# Designing a minibinder for a SpoIIAA-like protein

The target is a SpoIIAA-like protein from Boseongicola.

Target sequence: MFTLDCDAGGFVRLNIGGKIDEAEMKAGLEEFLKIVQAADKTDFLYTIKDFEFPALQAIAVEFGYLPRLFASLPKIGKVAVVADQVWLRKAADIEGMLIPGLTIETFPPDAEDDAKAWLTGTA

Starting binder: MFFSIGMIKAARGAKNEKEIYEKAYKFLSSLQFALTRYLRELEEEEEEEEEEEEEEIEEDKEQVRRMLEYLRAMKEILRGFIEALQ

Backbone model:
């Protein structure tokens, strides 16, 4: 599953779970680009449930989109990651540590309200 | 996807499409190195922890090993994109 929902709080919920195939990756990335291009800046709440590694064919699709994703970089704001597995949260923390200026914060599932507060700047 | 934002942020300063992919490749290599270190940290924790926590750590170690294998496959695909742009 790779779907996006606009939240009433002004951020985009990006839902990830199960095995993502080529078609799901393409549809999700096209929607991501559509949403990001329609705003000056977009914050994201990544919710990861029942994680499975995507099909490698889906990764090839993602790499084909990489230049378009790169062009959208100025429009990408904060990323909160809600994930139930410790290793996933650690992986996202490592990503944040490797990239100067990347604003990523991780949260367990019972702290989703804290994630939303952080995205809206009230935390 | 999970690391897409890291890849594009790591590509900051890229002057053309090939450089975007080259910088993304370097990012994935850095991530492999950091996750390999994390795996070693989990191994050290497992040796020092109680049995119940040990089982939890072992599951995390297996998933990190899977991620490392997956990153290797991702880099091979990405290498193909780089070579196509020569």
């Amino acid at each position: 599953m790779f779907t996006l929902d606009c939240d009433a709080g002004g951020f985009v919920r990006l839902n990830i779970g199960g095995k993502i195939d080529e078609a799901e990756m393409k549809a999700g990335l096209e929607e991501f680009l559509k949403i990001v291009q329609a705003a000056d800046k977009t914050d994201f709440l990544y919710t990861i449930k029942d994680f499975e590694f995507p099909a490698l064919q889906a990764i090839a699709v993602e790499f084909g989109y990489l230049p378009r994703l790169f062009a959208s970089l100025p429009k990408i704001g904060k990323v909160a990651v809600v994930a139930d597995q410790v290793w996933l949260r650690k992986a996202a923390d490592i990503e944040g540590m490797l990239i100067p200026g990347l604003t990523i914060e991780t949260f367990p599932p019972d702290a989703e309200d804290d994630a939303k507060a952080w995205l809206t700047g009230t935390a | 996807m999970f690391f897409s934002i890291g890849m594009i942020k790591a590509a900051r300063g890229a002057k053309n499409e090939k450089e975007i992919y080259e910088k993304a490749y370097k990012f994935l290599s850095s991530l492999q190195f950091a996750l390999t270190r994390y795996l070693r940290e989990l191994e050290e924790e497992e040796e020092e922890e109680e049995e119940e926590e040990e089982e939890e750590i072992e599951e995390d170690k297996e998933q990190v090993r899977r991620m490392l294998e997956y990153l290797r496959a991702m880099k091979e695909i990405l290498r193909g994109f780089i070579e196509a742009l020569q």

Nobody measured binding here: every structure and outcome is a computational prediction.

## Design 1: Q63→G

Q63, in the binder's third helix, rested against the target's W87. The predicted effect of Q63→G on binding was favorable, making this the best design so far.

Glycine only grazed the target's F53 and W87, but binder D60 now reached target V86, and binder M67 reached target A91. Removing the side chain may have let the helix settle closer.

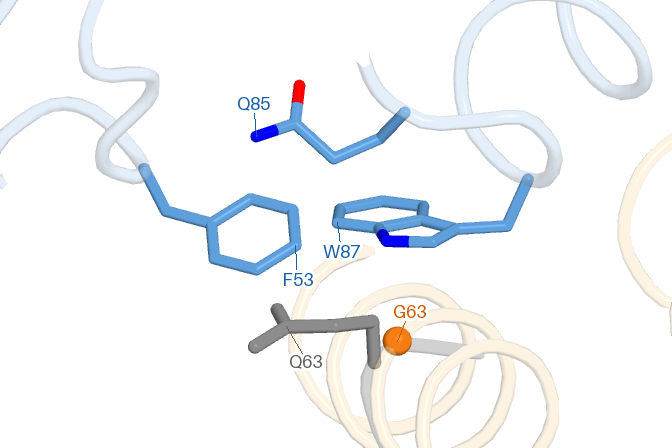
Q63→G beside the target's F53, Q85 and W87, with the old side chain gray, the new one orange and target residues blue. Throughout, dashed lines are the polar contacts of just the one model drawn; the text goes by what most predictions agree on, which may be fewer bonds.

## Design 2: M7→L

M7, in the first helix, touched the target's F63 and L66. What M7→L did to predicted binding was leave it about the same as in design 1. Leucine kept only L66, perhaps enough hydrophobic contact for this spot.

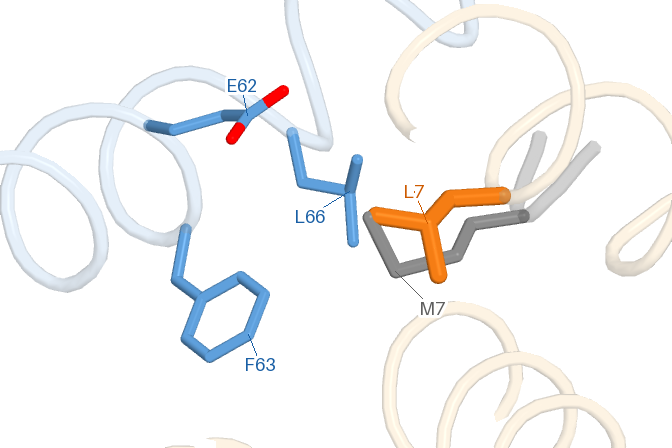
M7→L near the target's E62, F63 and L66.

## Design 3: E17→W

E17, in the second helix, met the target's P67. The E17→W variant's predicted affinity stayed roughly level with the best design so far. The large indole ring found no partner beyond that same proline.

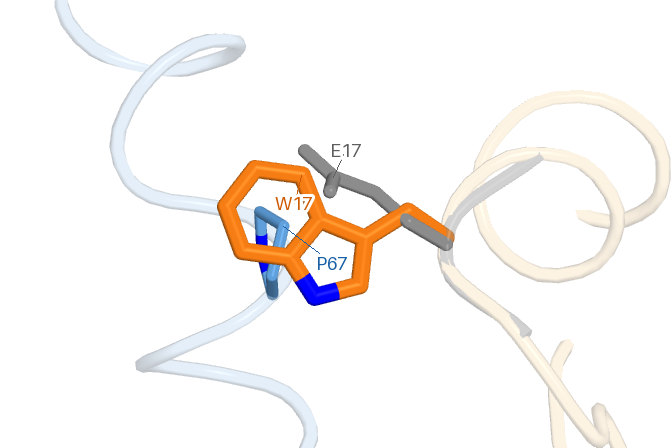
E17→W next to the target's P67.

## Design 4: M74→E

M74, in the third helix, lay against the target's I59 and F63. The computed effect of M74→E was about neutral. Glutamate kept I59, lost F63 and sat near the like-charged target E62. The contacts don't explain why that was tolerated.

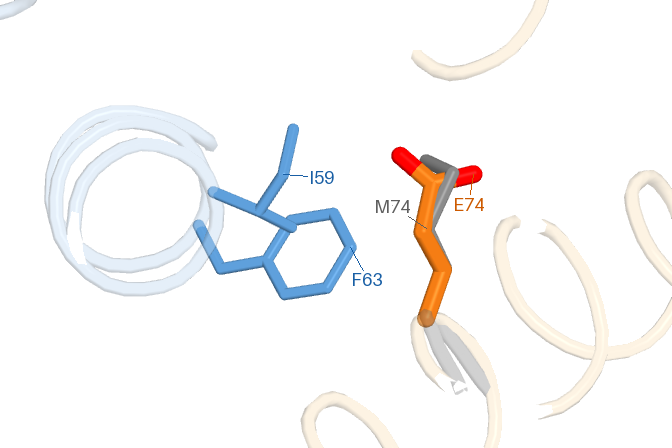
M74→E with the target's I59 and F63.

## Design 5: I77→F

I77, a turn farther along, touched the target's L56, A60 and F63. Swapping in phenylalanine left modelled binding much as it was. The ring added target I59, but binder Y70 lost its hydrogen bond to the backbone of target P54, possibly offsetting the gain.

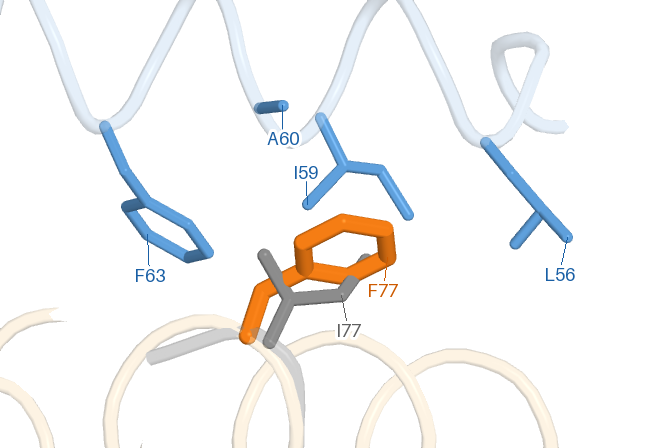
I77→F among the target's L56, I59, A60 and F63.

## Design 6: F2→Y and G63→M

F2, in the binder's opening loop, nestled among the target's I48, L88, A91 and A92, while G63 skimmed target F53 and W87. With F2→Y and G63→M, predicted affinity sank below the best design so far.

Tyrosine shifted to the target's I16, I48 and F51, and methionine met F51, F53 and W87. Binder D60 and M67 lost the contacts gained in design 1. Renewed bulk at 63 may be responsible, though the tyrosine could be too.

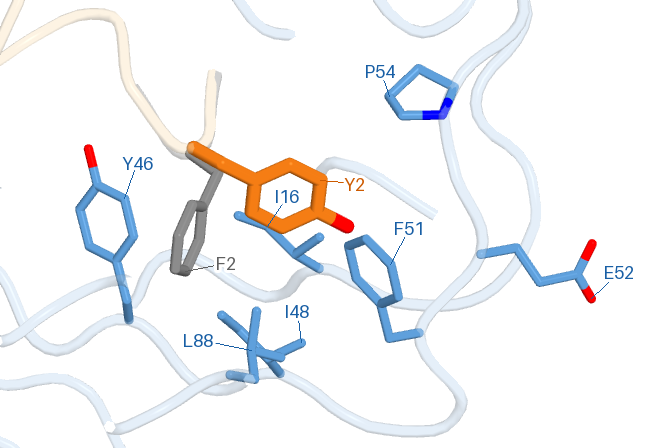
F2→Y with target residues including I16, I48, F51 and L88.

## Design 7: F3→K and F81→L

Binder F3 only brushed the target's E95, while F81, late in the third helix, covered target A60, F63 and G64. Together, F3→K and F81→L were predicted to be unfavorable.

Lysine formed no salt bridge with E95, and leucine kept only F63. Binder M1 also lost its backbone hydrogen bond to target E62. Either lost ring could have mattered.

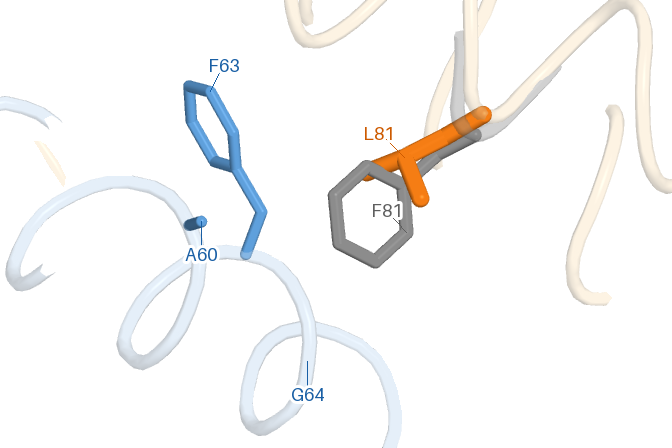
F81→L by the target's A60, F63 and G64.

## Design 8: Y38→V and A73→F

Y38, in the second helix, leaned on the target's K90, and A73, in the third, touched target L56. What Y38→V and A73→F did to computed binding was weaken it.

Valine lost K90 and hardly reached target I94, while phenylalanine still met only L56. The pair seems to have given up a contact for unproductive bulk.

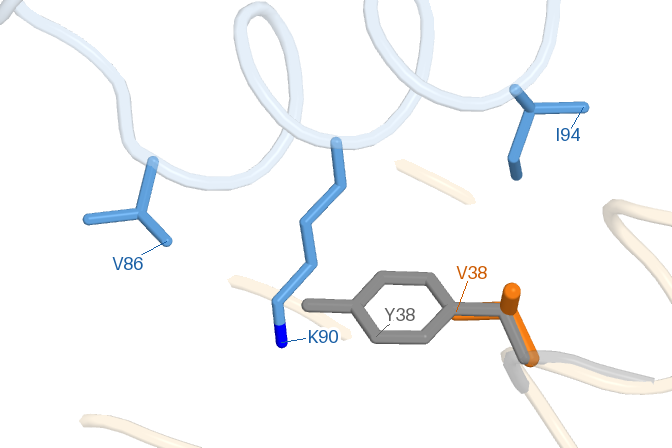
Y38→V near the target's V86, K90 and I94.

## Design 9: Y21→E and I77→V

Y21, in the second helix, touched the target's F63, L66 and P67 and hydrogen-bonded to F63's backbone. I77 met target L56, A60 and F63. With Y21→E and I77→V, predicted affinity fell below the best design so far.

Valine kept its partners, whereas glutamate retained only L66 and lost the hydrogen bond. That makes Y21→E the likelier cause, though it was not tested alone.

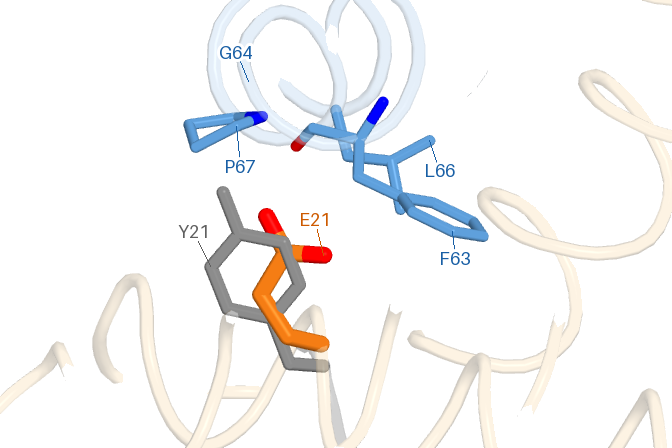
Y21→E alongside the target's F63, G64, L66 and P67.

## Design 10: A10→L and E59→L

A10, in the first helix, and E59, in the third, lay just within reach of the target's I99 and W87, respectively. The predicted effect of changing both to leucine was strongly unfavorable.

L10 now pressed against I99, and L59 still only grazed W87. Binder I5 lost target I76 and binder I8 lost target L66, hinting that the first helix shifted, but the contacts don't account for so large a drop.

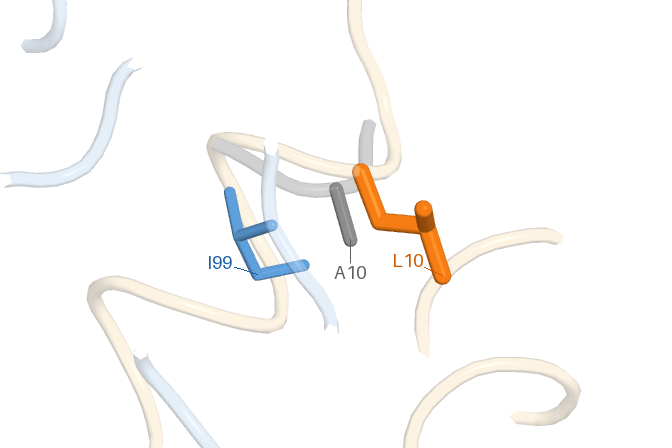
A10→L facing the target's I99.

## Design 11: I5→V

I5, in the first helix, sat among the target's Y46, I76 and V79. Trimming it to valine left predicted binding about where it was. Valine kept only I76, which binder K9 now also touched, perhaps compensating.

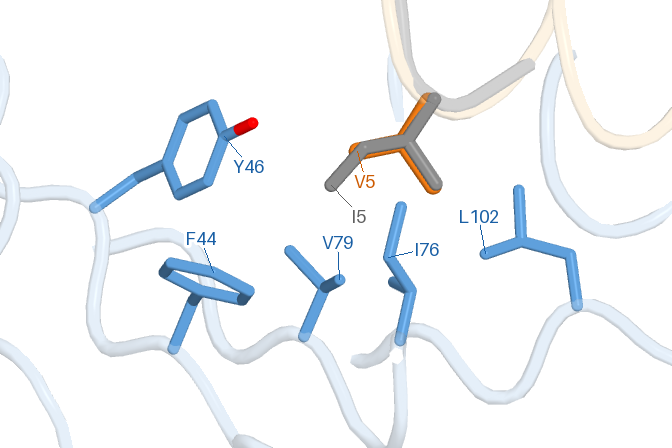
I5→V with target residues including Y46, I76 and V79.

## Design 12: S4→L and S30→D

S4, in the first helix, hydrogen-bonded to the target's E62, and S30, in the second, touched target L98. With S4→L and S30→D, predicted affinity rose above design 1. This became the best design so far, and both changes carried forward with G63.

Leucine traded the hydrogen bond for contact with the target's L29, F32, E62 and L69, while aspartate simply kept L98. Filling that largely hydrophobic pocket is the likelier source of the gain, although neither change was isolated.

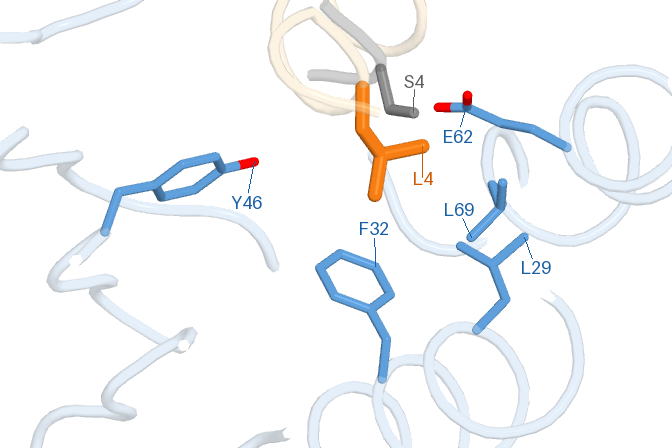
S4→L among the target's L29, F32, Y46, E62 and L69.

## Design 13: F27→R

F27, in the second helix, lay across the target's E95, L98 and I99. The modelled effect of F27→R was unfavorable compared with design 12. Arginine formed a salt bridge with E95 and kept I99, but lost L98. The charge pair apparently could not replace the ring's hydrophobic cover.

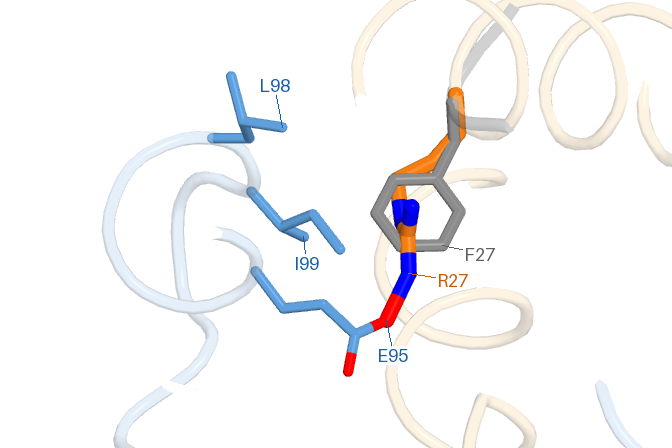
F27→R against the target's E95, L98 and I99.

## Design 14: M67→E

M67, in the third helix, touched the target's F53, W87 and A91. What M67→E did to predicted binding was weaken it. Glutamate kept the aromatic partners but lost A91, and a carboxylate probably pays to shed its water in such nonpolar surroundings.

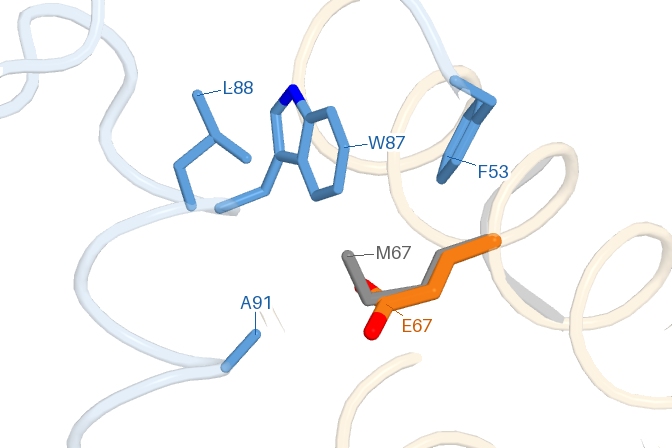
M67→E amid the target's F53, W87, L88 and A91.

## Design 15: G6→A

G6, in the first helix, skimmed the target's E95, I99 and L102. The G6→A variant's computed affinity stayed close to the best design so far. The new methyl group met E95, seemingly fitting without adding much.

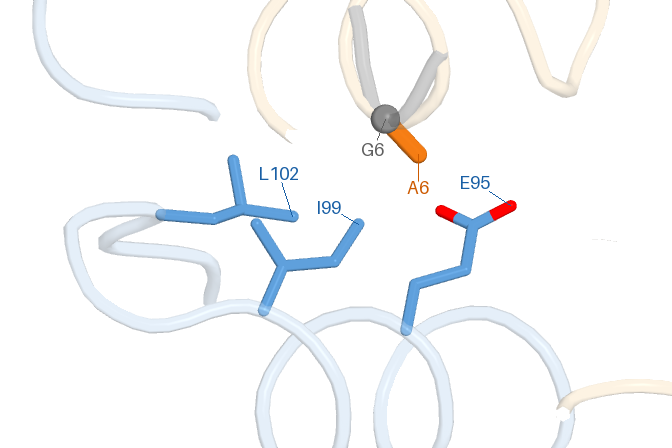
G6→A near the target's E95, I99 and L102.

## Design 16: L78→I

L78, in the third helix, rested on the target's F63. The predicted effect of L78→I was roughly neutral. Isoleucine kept that contact, as suits a side chain of similar size and character.

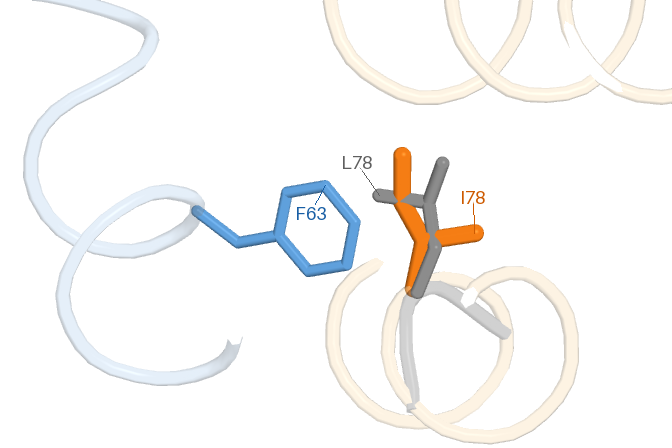
L78→I beside the target's F63.

## Design 17: G6→A and M7→L

Binder G6 lay lightly against the target's E95, I99 and L102, and M7 now touched only target F63. Combining G6→A and M7→L left predicted binding essentially unchanged. Alanine met E95, and leucine merely brushed the target's E62, F63 and L66. As with the single changes, both spots seemed to allow modest hydrophobic swaps.

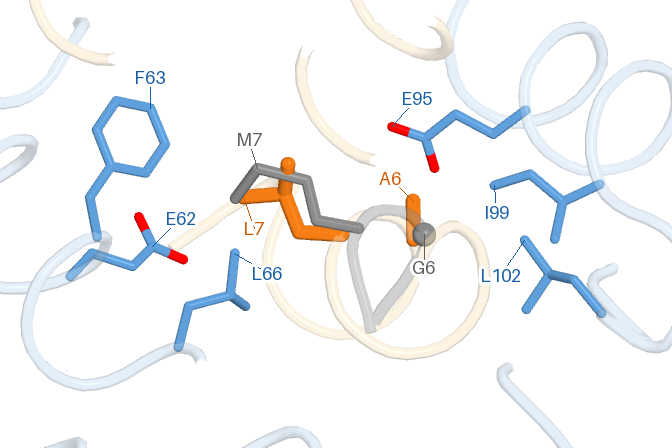
G6→A and M7→L with the target's E62, F63, L66, E95, I99 and L102.

## Design 18: F81→N

Binder F81 still covered the target's A60, F63 and G64. The F81→N variant's predicted affinity was about level with the best design so far. Asparagine scarcely reached F63, so the ring looked dispensable. This points toward F3→K in design 7, although both the replacement at 81 and the parent design differed.

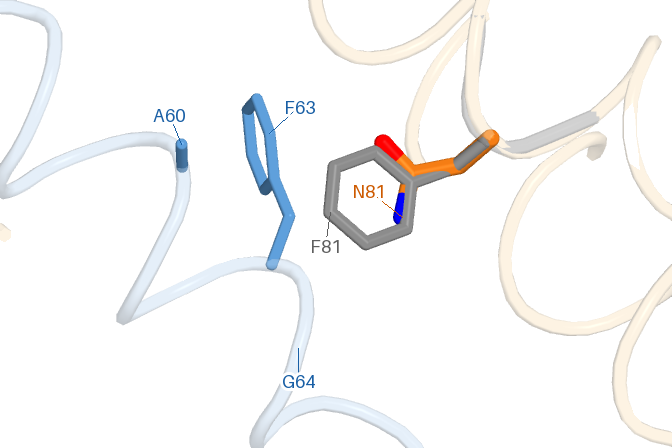
F81→N by the target's A60, F63 and G64.

## Design 19: G63→I

Binder G63 made only glancing contact with the target's W87. The computed effect of G63→I was unfavorable. Isoleucine pressed against W87, but binder D60 lost target V86, and binder L35 and M67 lost target A91. Like glutamine and methionine before it, this side chain may have propped the helix away.

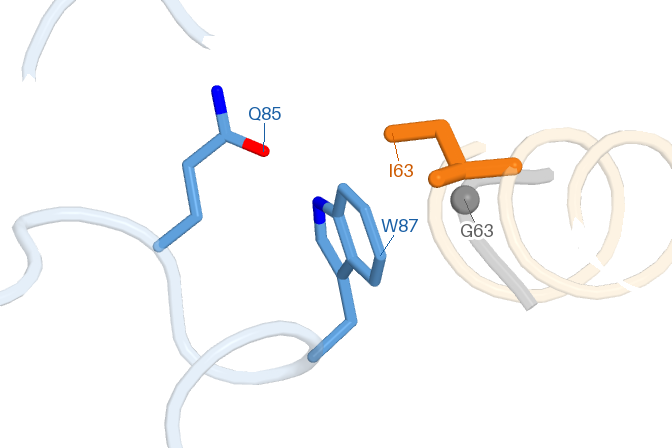
G63→I next to the target's Q85 and W87.

## What this target wants

The best design overall was design 12, carrying S4→L, S30→D and Q63→G, with a confidently predicted interface.

Final binder: MFFLIGMIKAARGAKNEKEIYEKAYKFLSDLQFALTRYLRELEEEEEEEEEEEEEEIEEDKEGVRRMLEYLRAMKEILRGFIEALQ

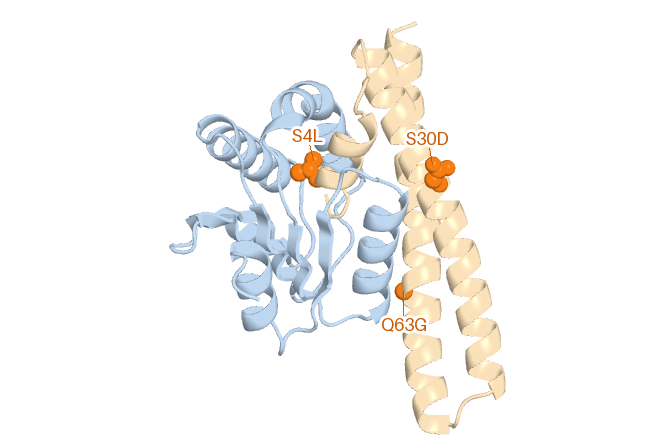
The whole final complex, target pale blue and binder pale orange, with side chains that differ from the start as orange spheres.

The predictions favor a mostly hydrophobic interface. On the binder, that means phenylalanine at 27 over the target's L98 and I99, and methionine at 67 against the target's F53, W87 and A91. They also favor glycine at 63, apparently leaving room for target W87. Evidence from paired changes, which is less certain, supports leucine at 4 by the target's L29, F32 and L69, and tyrosine at 21 bonding to the backbone of target F63.

Binder I8, K9, I20 and Y70 also made broad contacts in the models, but were never varied. Positions 5, 6, 7, 17, 74, 77, 78 and 81 each tolerated a substitution without predicted gain.

The predictions argue against bulk at binder position 63, charged replacements such as arginine at 27 or glutamate at 67, and especially paired leucines at 10 and 59.